# Designing a nanobody against an acyl carrier protein

The target is an acyl carrier protein from Micromonosporaceae: MDEIEQMVRQVCAEALGRDDVGPTDDLVDAGLDSSLTIEVITRLQMQYGVDVLDEFFVEPTVAHLARAIQERSLPSTEG

The starting nanobody, numbered sequentially along its chain: QVQLQESGGGLVQAGGSLRLSCAASGRISDSFYIGWFRQAPGKEREFVATVNWARGRTVYADFVKGRFTLSRDNAKNMVYLQMNSLKPEDTAVYYCGAADFLYYGGGYRLYDYWGQGTQVTVSS

Predicted complex (target, then binder):
């Protein structure tokens, strides 16, 4: 589990008011509604400079969002 | 309230192409995502591609990038899925789904609006 995935999990858990969110759990099923999702995406954009709203609508999971951030946040970090 | 109607499915040989259409009616706003999902018999429904209505950005599942292209016609409220280089494993019922970013969460589902599905069958 990398630092980006841990941060995404933490941001989601804080928005949901819970800390039992697993990396493959469906965040919408876990309770992330539209306003909480805006909060999560905005906080991740502030932290990493990447807007992952589109990726949320692909798969609303911690793991998927974290992968999207890893691939887009810093071109040299994947090298 | 949004209604979705798929068309364009059918039987095609492996390596062939099909173009699926989704006609959206009702109030489509800038907060909508409209996309395609598919479900093969005995399997869970899986994401194929979606478009952010306001920005026109498209996102694809890893397995379909390079073979399928999602496009839209804002004037007609149409979304298209051009499917090229089709394989037998692409055989499924393809569903058009829509989500309103501002008003989801009440049903514990991200995509709340669905069409009836259109069958795509790819023979070898």
């Amino acid at each position: 589990m990398d630092e980006i995935e841990q941060m995404v999990r933490q941001v989601c858990a804080e928005a949901l008011g819970r800390d039992d969110v697993g990396p493959t759990d469906d965040l919408v099923d876990a309770g992330l509604d539209s306003s909480l999702t805006i909060e999560v995406i905005t906080r991740l954009q502030m932290q990493y400079g990447v807007d992952v709203l589109d990726e949320f609508f692909v798969e609303p999971t911690v793991a998927h969002l974290a992968r999207a951030i890893q691939e887009r946040s810093l071109p040299s970090t994947e090298g | 309230q949004v209604q979705l109607q798929e068309s364009g499915g059918g039987l095609v040989q492996a390596g062939g192409s099909l173009r699926l259409s989704c006609a959206a009616s009702g109030r489509i706003s800038d907060s909508f995502y409209i996309g395609w999902f598919r479900q093969a018999p005995g399997k869970e429904r899986e994401f194929v591609a979606t478009v952010n209505w306001a920005r026109g950005r498209t996102v694809y599942a890893d397995f379909v990038k390079g073979r399928f292209t999602l496009s839209r016609d804002n004037a007609k409220n149409m979304v298209y899925l051009q499917m090229n280089s089709l394989k037998p494993e692409d055989t499924a019922v393809y569903y058009c789904g829509a989500a309103d970013f501002l008003y989801y969460g009440g049903g514990y589902r991200l995509y709340d609006y669905w069409g009836q599905g259109t069958q795509v069958t790819v023979s070898s």

Nothing here was tested at the bench; all structures and effects on binding are a model's predictions.

## Trial 1: Y103G

Y103G is predicted to leave binding about the same. This CDR3 tyrosine only grazes target S34, as does the glycine. Binder Y104 loses its contact with target F57, but the ring at 103 appears to contribute little. The starting design remains the running best.

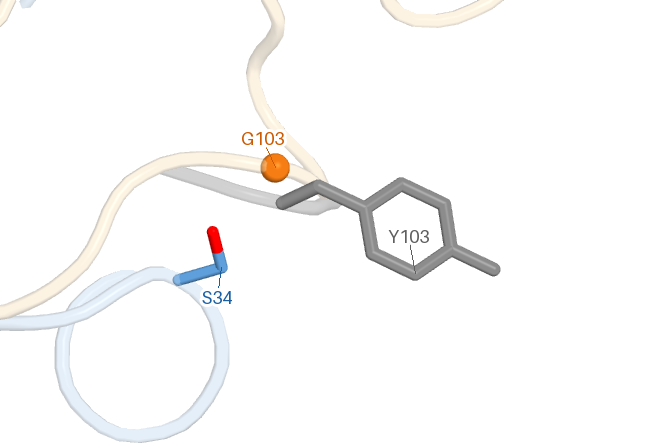
Y103G beside target S34, with the old side chain in gray, the new one in orange and target residues in blue. In every panel, a dashed line is a polar contact in that particular model; the text counts only contacts that most of the models share.

## Trial 2: L110K

L110K is expected neither to help nor to hurt, and is not kept. In CDR3, the leucine rests against target V28, F56, F57 and P60, whereas the lysine forms a salt bridge with target D29. Binder Y104 loses its packing with target S34, and binder Y111 its hydrogen bond to the target F57 backbone. The new charge pair may offset these losses.

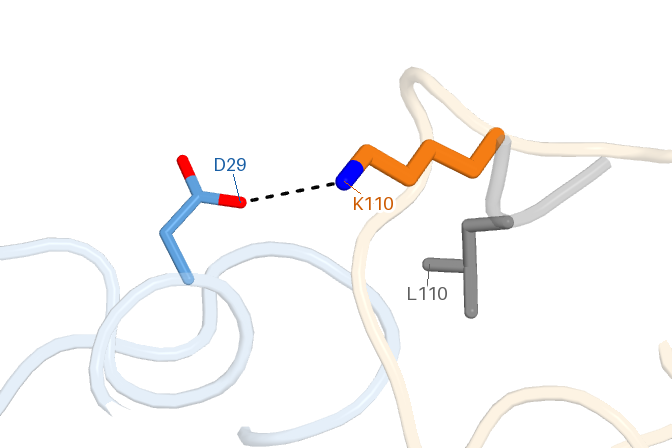
L110K and target D29, with the old binder overlaid on the new pose.

## Trial 3: Y103R/Y111R

Together, these CDR3 changes are predicted to impair binding, and both are dropped. The variant cannot be placed reliably on the target. Binder Y103 is peripheral, but Y111 lies against target F57 and hydrogen-bonds to its backbone, so losing that ring is the likelier cause.

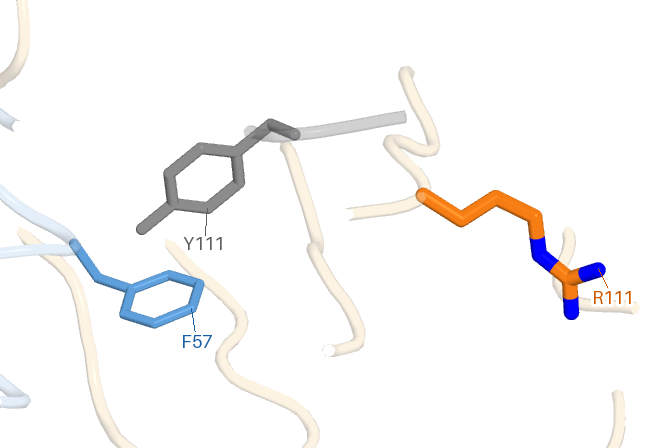
Y111R near target F57, overlaid on the earlier pose.

## Trial 4: A99W

A99W is predicted to destabilize the complex, so alanine stays. Its methyl group, at the base of CDR3, touches target F57. No dependable pose emerges with tryptophan, which suggests that the space beside the target's ring is too small for an indole.

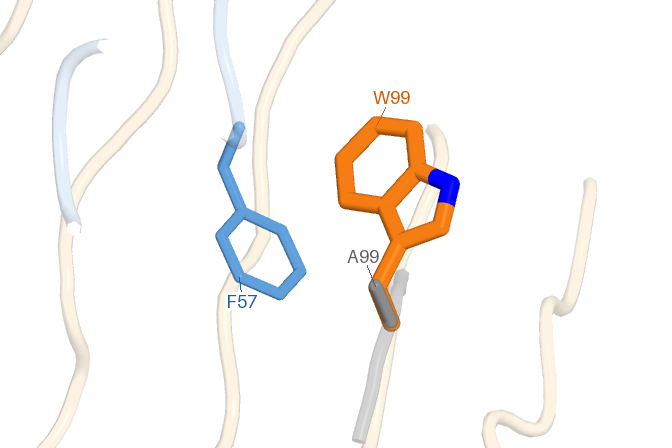
A99W near target F57, overlaid on the earlier pose.

## Trial 5: Y33W/T50S/V59S

This combination is expected to hurt and is set aside. Binder Y33, in CDR1, hydrogen-bonds to target D54 and lies against D54 and F57. In CDR2, T50 brushes target F57 and V58, while V59 makes firmer contact with V58. The variant's pose is uncertain. Losing the tyrosine hydroxyl or the valine's nonpolar surface could each be responsible.

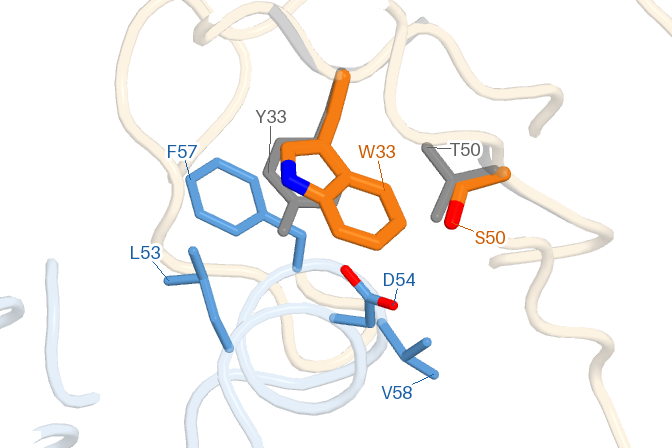
Y33W and T50S with target L53, D54, F57 and V58, overlaid on the earlier pose.

## Trial 6: Y104L/Y108S

Y104L/Y108S is predicted to stabilize the complex greatly, and becomes the running best. Both positions are in CDR3. Y104 spreads across target V28, D33, S34, F56 and F57 and hydrogen-bonds to T37. Leucine keeps only the packing with D33, S34 and F57, but its backbone now hydrogen-bonds to target S34, as do the backbones of binder F101 and Y103. Position 108 skims target V28 and D29 before and after.

Smaller side chains may let the loop settle around S34, although neither change is tested alone.

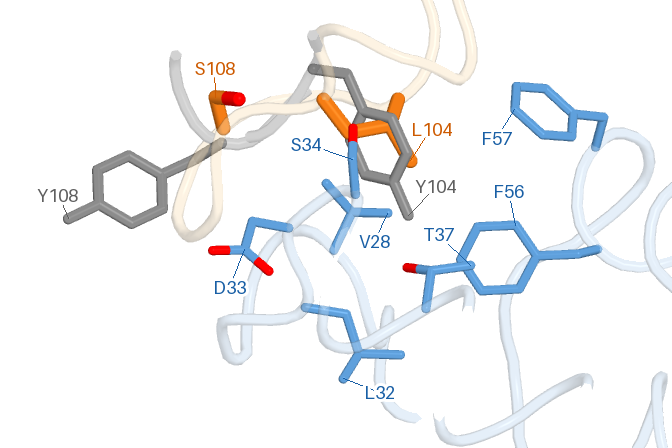
Y104L and Y108S with target V28, L32, D33, S34, T37, F56 and F57.

## Trial 7: Y103I/G106S

Predicted binding hardly moves with this CDR3 pair, which is not carried forward. Isoleucine at 103 stays near target S34 but lacks the backbone hydrogen bond. Binder G106 lightly touches target V28 and G31 to D33, and serine brushes only G31. The loop seems to tolerate these adjustments.

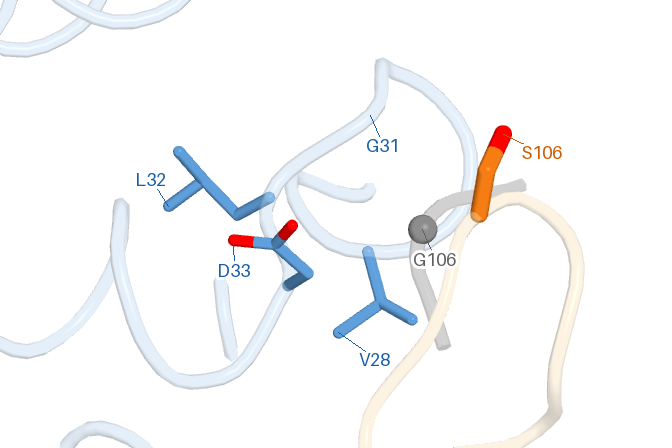
G106S with target V28, G31, L32 and D33.

## Trial 8: R57N/L104T/R109T

These changes are predicted to impair binding severely and are discarded. Binder R57, in CDR2, forms salt bridges with target D54 and E55, despite the like charge of target R72 nearby. Binder L104 sits against target D33, S34 and F57, while R109 only grazes V28. The variant has no trustworthy pose; the lost charge and the lost leucine are both plausible causes.

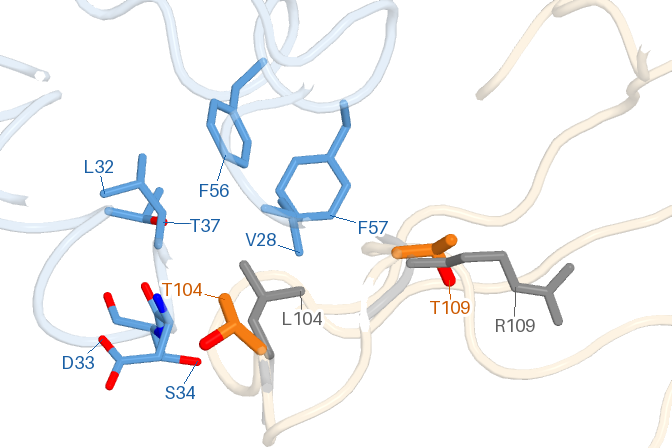
L104T and R109T with target V28, L32 to S34, T37, F56 and F57, overlaid on the earlier pose.

## Trial 9: F101L

F101L is predicted to improve binding and joins the running best. This CDR3 leucine keeps the phenylalanine's contacts with target I38, L53 and F57 and its backbone hydrogen bond to S34, and also reaches T37. Binder L104 trades contact with target F57 for T37. A flexible aliphatic side chain probably fits this hollow between helices better than a flat ring.

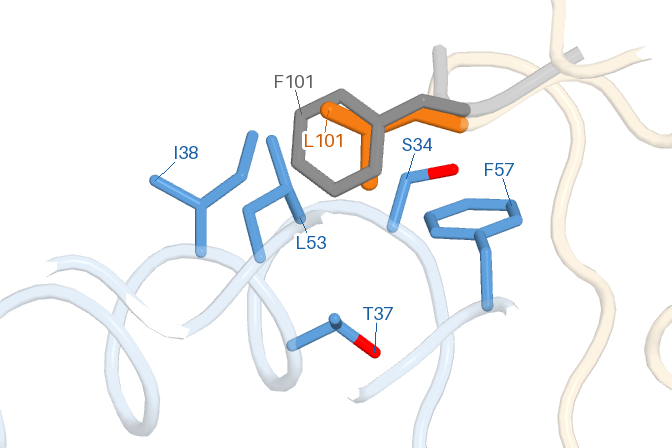
F101L with target S34, T37, I38, L53 and F57.

## Trial 10: L102S

L102S has no appreciable predicted effect, and leucine is retained. Either residue hydrogen-bonds to target S34 through its backbone. Because this CDR3 contact uses main-chain atoms, it can survive a considerable change of side chain.

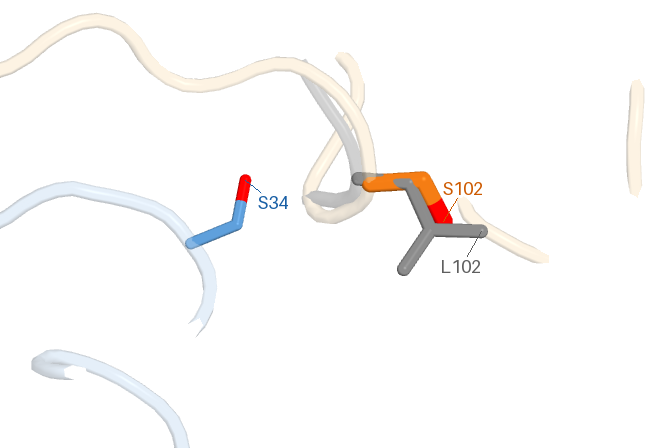
L102S beside target S34.

## Trial 11: Y103F/L104F/G107D

This CDR3 set is expected to hurt badly and is not adopted. In the running best, the backbones of binder Y103 and L104 hydrogen-bond to target S34, and that of G107 pairs with the backbone of target V28. The variant's placement is unreliable. A ring at 104 might crowd the loop, or aspartate might disfavor a shape that glycine allows.

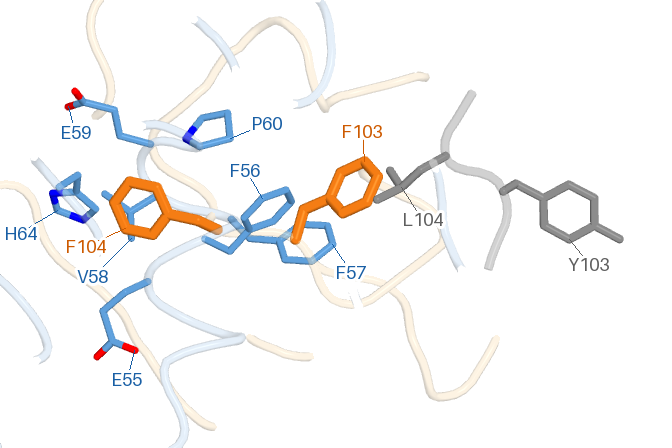
L104F and Y103F with target E55 to P60 and H64, overlaid on the earlier pose.

## Trial 12: Y33N/G105L

Y33N/G105L is predicted to destabilize the complex sharply, so the running best stands. The model finds no convincing arrangement for the variant. Binder G105, in CDR3, has no consistent contact to lose, whereas Y33 engages target D54 and F57. Asparagine can hydrogen-bond but lacks tyrosine's reach and aromatic face, making it the stronger suspect.

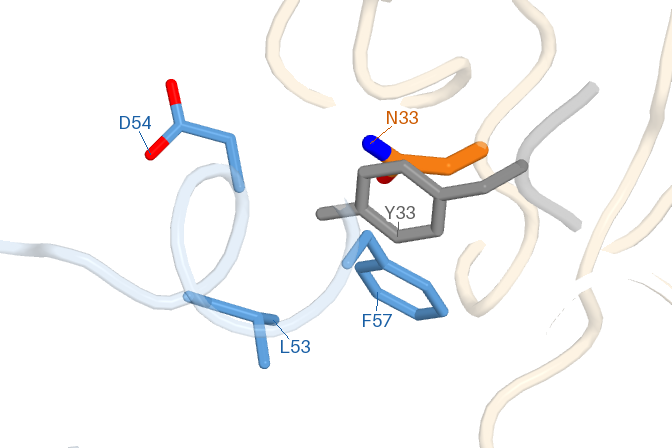
Y33N with target L53, D54 and F57.

## Trial 13: L101V/L110V

Shortening both CDR3 leucines is predicted to impair binding heavily, and both stay. V101 still touches target I38 and F57 but no longer T37 or L53; V110 keeps target V28, F57 and P60 but misses F56. Binder Y33 and L104 gain contacts with target L53 and F57, respectively. However, binder N52 loses its hydrogen bond to target D54, and binder S108 its backbone pairing with target D29. Valine seems too short at one or both sites.

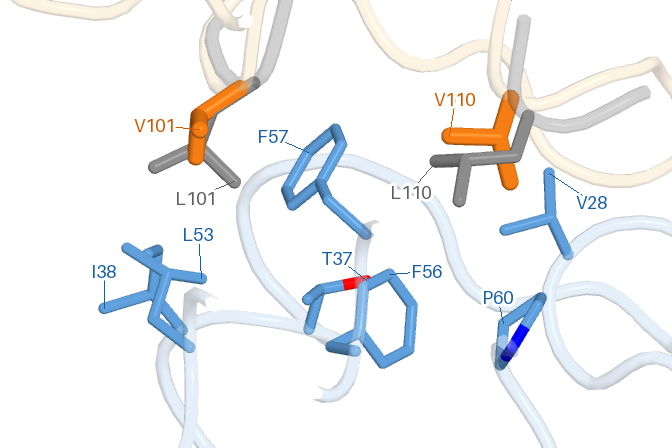
L101V and L110V with target V28, T37, I38, L53, F56, F57 and P60.

## Trial 14: L104T

On its own, L104T is expected to hurt a great deal, and is dropped. Leucine lies against target D33, S34 and T37 and hydrogen-bonds to S34 through its backbone; threonine makes no lasting contact. Binder L102 and Y103 also lose their bonds to S34, and L101 leaves T37. Leucine therefore appears to seat the whole segment, and its loss could be enough to explain trial 8.

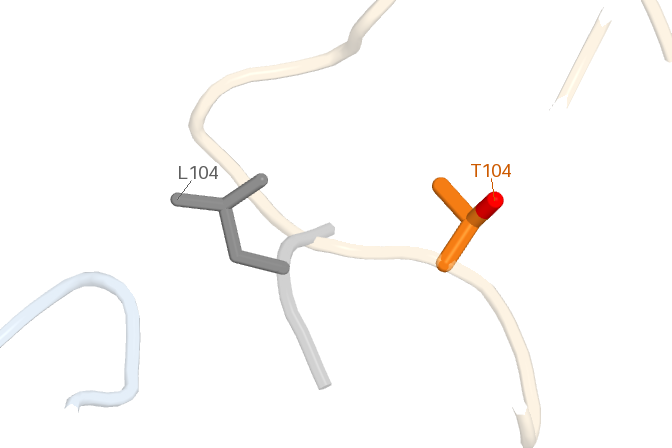
L104T, with the old binder overlaid on the new pose.

## Trial 15: R109K

R109K leaves predicted binding essentially unchanged and is not kept. Both side chains are positive, and both merely brush target V28, so little difference is expected at this CDR3 position.

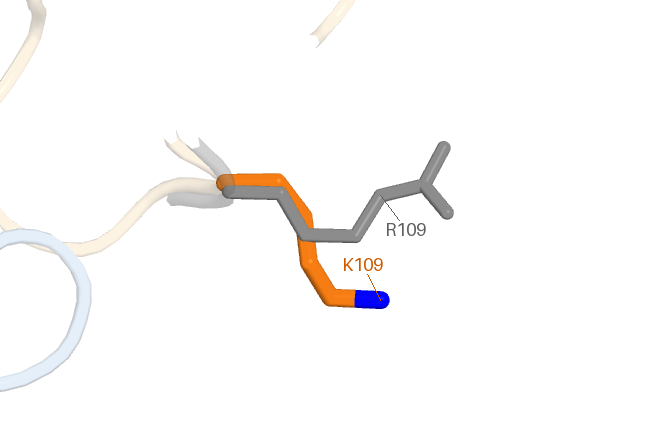
A close-up of R109K.

## Trial 16: S29T/Y103R/G105L

This trio is predicted to stabilize the complex and becomes the running best. Binder position 29, in CDR1, has no regular target contact with either residue. In CDR3, R103 preserves the backbone hydrogen bond to target S34, and L105 just reaches target V28 and L32. Binder L104 loses its bond to the S34 backbone.

These contacts do not explain the gain. Still, Y103R and G105L are evidently tolerated here, which adds to the suspicion of Y111R in trial 3 and Y33N in trial 12.

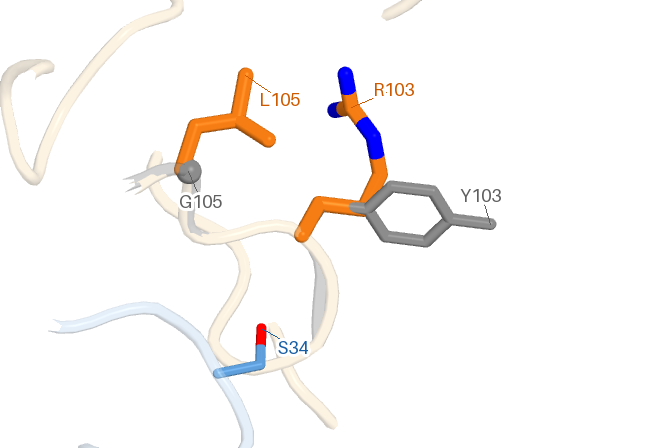
Y103R and G105L with target S34.

## Trial 17: L101V/L104I/L105W

These CDR3 changes are predicted to impair binding and are not retained. V101 again loses target T37 and L53. I104 keeps the leucine's contacts and adds target V28 and a bond to the S34 backbone, while W105 only skims target V28 and L32. As in trial 13, an underfilled hollow at 101 is a reasonable explanation, though valine is never tested alone.

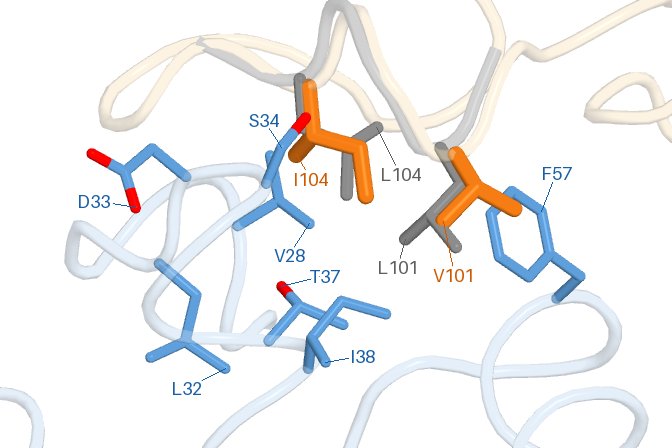
L104I and L101V with target V28, L32 to S34, T37, I38 and F57.

## Trial 18: L102H/Y111L

A large destabilization is predicted for L102H/Y111L, which is discarded. The variant has no well-defined pose. Leucine at binder position 111 cannot supply tyrosine's hydrogen bond to the target F57 backbone. Position 102 accepts serine, although the bulkier histidine could still disturb its backbone bond to target S34.

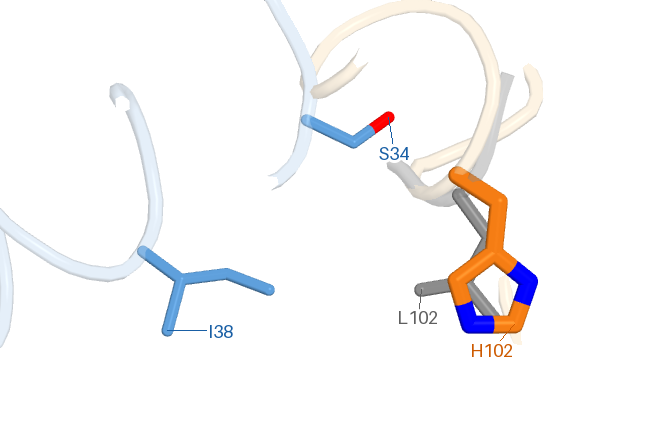
L102H with target S34 and I38, overlaid on the earlier pose.

## Trial 19: S108Y/Y111H

S108Y/Y111H is expected to hurt substantially and is not kept. Again the binder cannot be positioned with any certainty. Restoring tyrosine at 108 may disrupt its backbone pairing with target D29, and histidine at 111 is probably too short to bond to the target F57 backbone. Every replacement of Y111 accompanies a predicted loss, but always alongside another change.

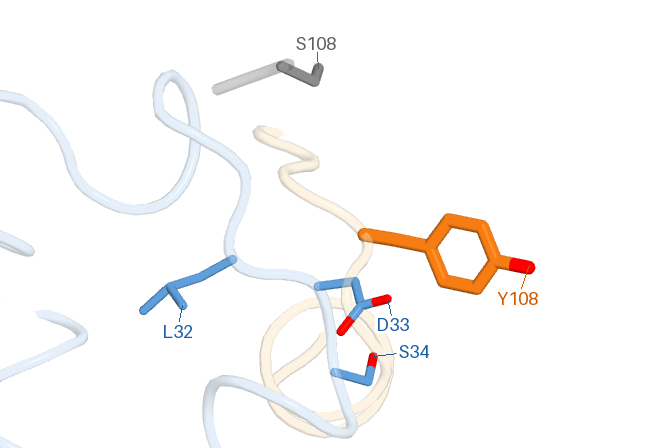
S108Y with target L32, D33 and S34, overlaid on the earlier pose.

## The resulting design

The best design overall comes from trial 16 and carries S29T/F101L/Y103R/Y104L/G105L/Y108S. It is predicted to bind far better than the start, and its interface is modelled with confidence.

Its sequence is: QVQLQESGGGLVQAGGSLRLSCAASGRITDSFYIGWFRQAPGKEREFVATVNWARGRTVYADFVKGRFTLSRDNAKNMVYLQMNSLKPEDTAVYYCGAADLLRLLGGSRLYDYWGQGTQVTVSS

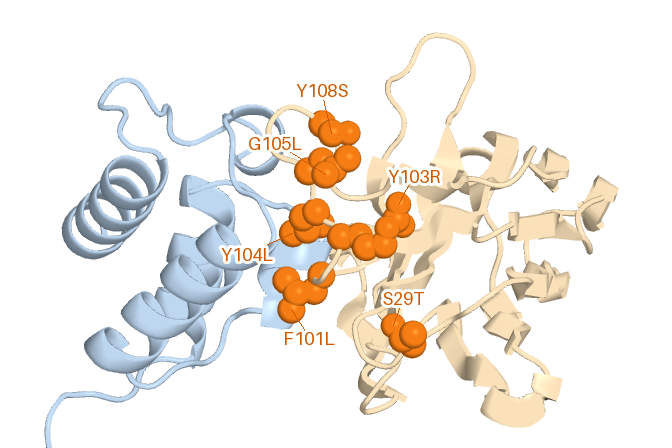
The final complex, with the target in pale blue, the binder in pale orange and side chains that differ from the start as orange spheres.

## What this target wants from a binder

Around target S34, the predictions favor a CDR3 whose backbone, from 101 to 104, lies close enough to hydrogen-bond. Leucine suits 101, where it reaches target T37, I38, L53 and F57, and 104, where it rests against D33, S34 and T37. Binder G107 and S108 continue the backbone pairing at target V28 and D29.

Target F57 is the center of the nonpolar surface. The favored design surrounds it with a small residue at 99, leucines at 101 and 110, and tyrosines at 33 and 111 that combine packing with a hydrogen bond. Binder F47 and V59 cover the neighboring target V58.

Polar contacts complete the modelled interface: binder Y33 and N52 bond to target D54, binder R57 pairs with target D54 and E55, and binder D62 with target R67. Their separate contributions are untested.

The predictions argue most directly against tryptophan at 99 and threonine at 104. Combined changes also caution against valine at 101 and against replacing Y33 or Y111. Position 103 accepts varied side chains, and serine at 102, lysine at 109 or lysine at 110 makes little predicted difference.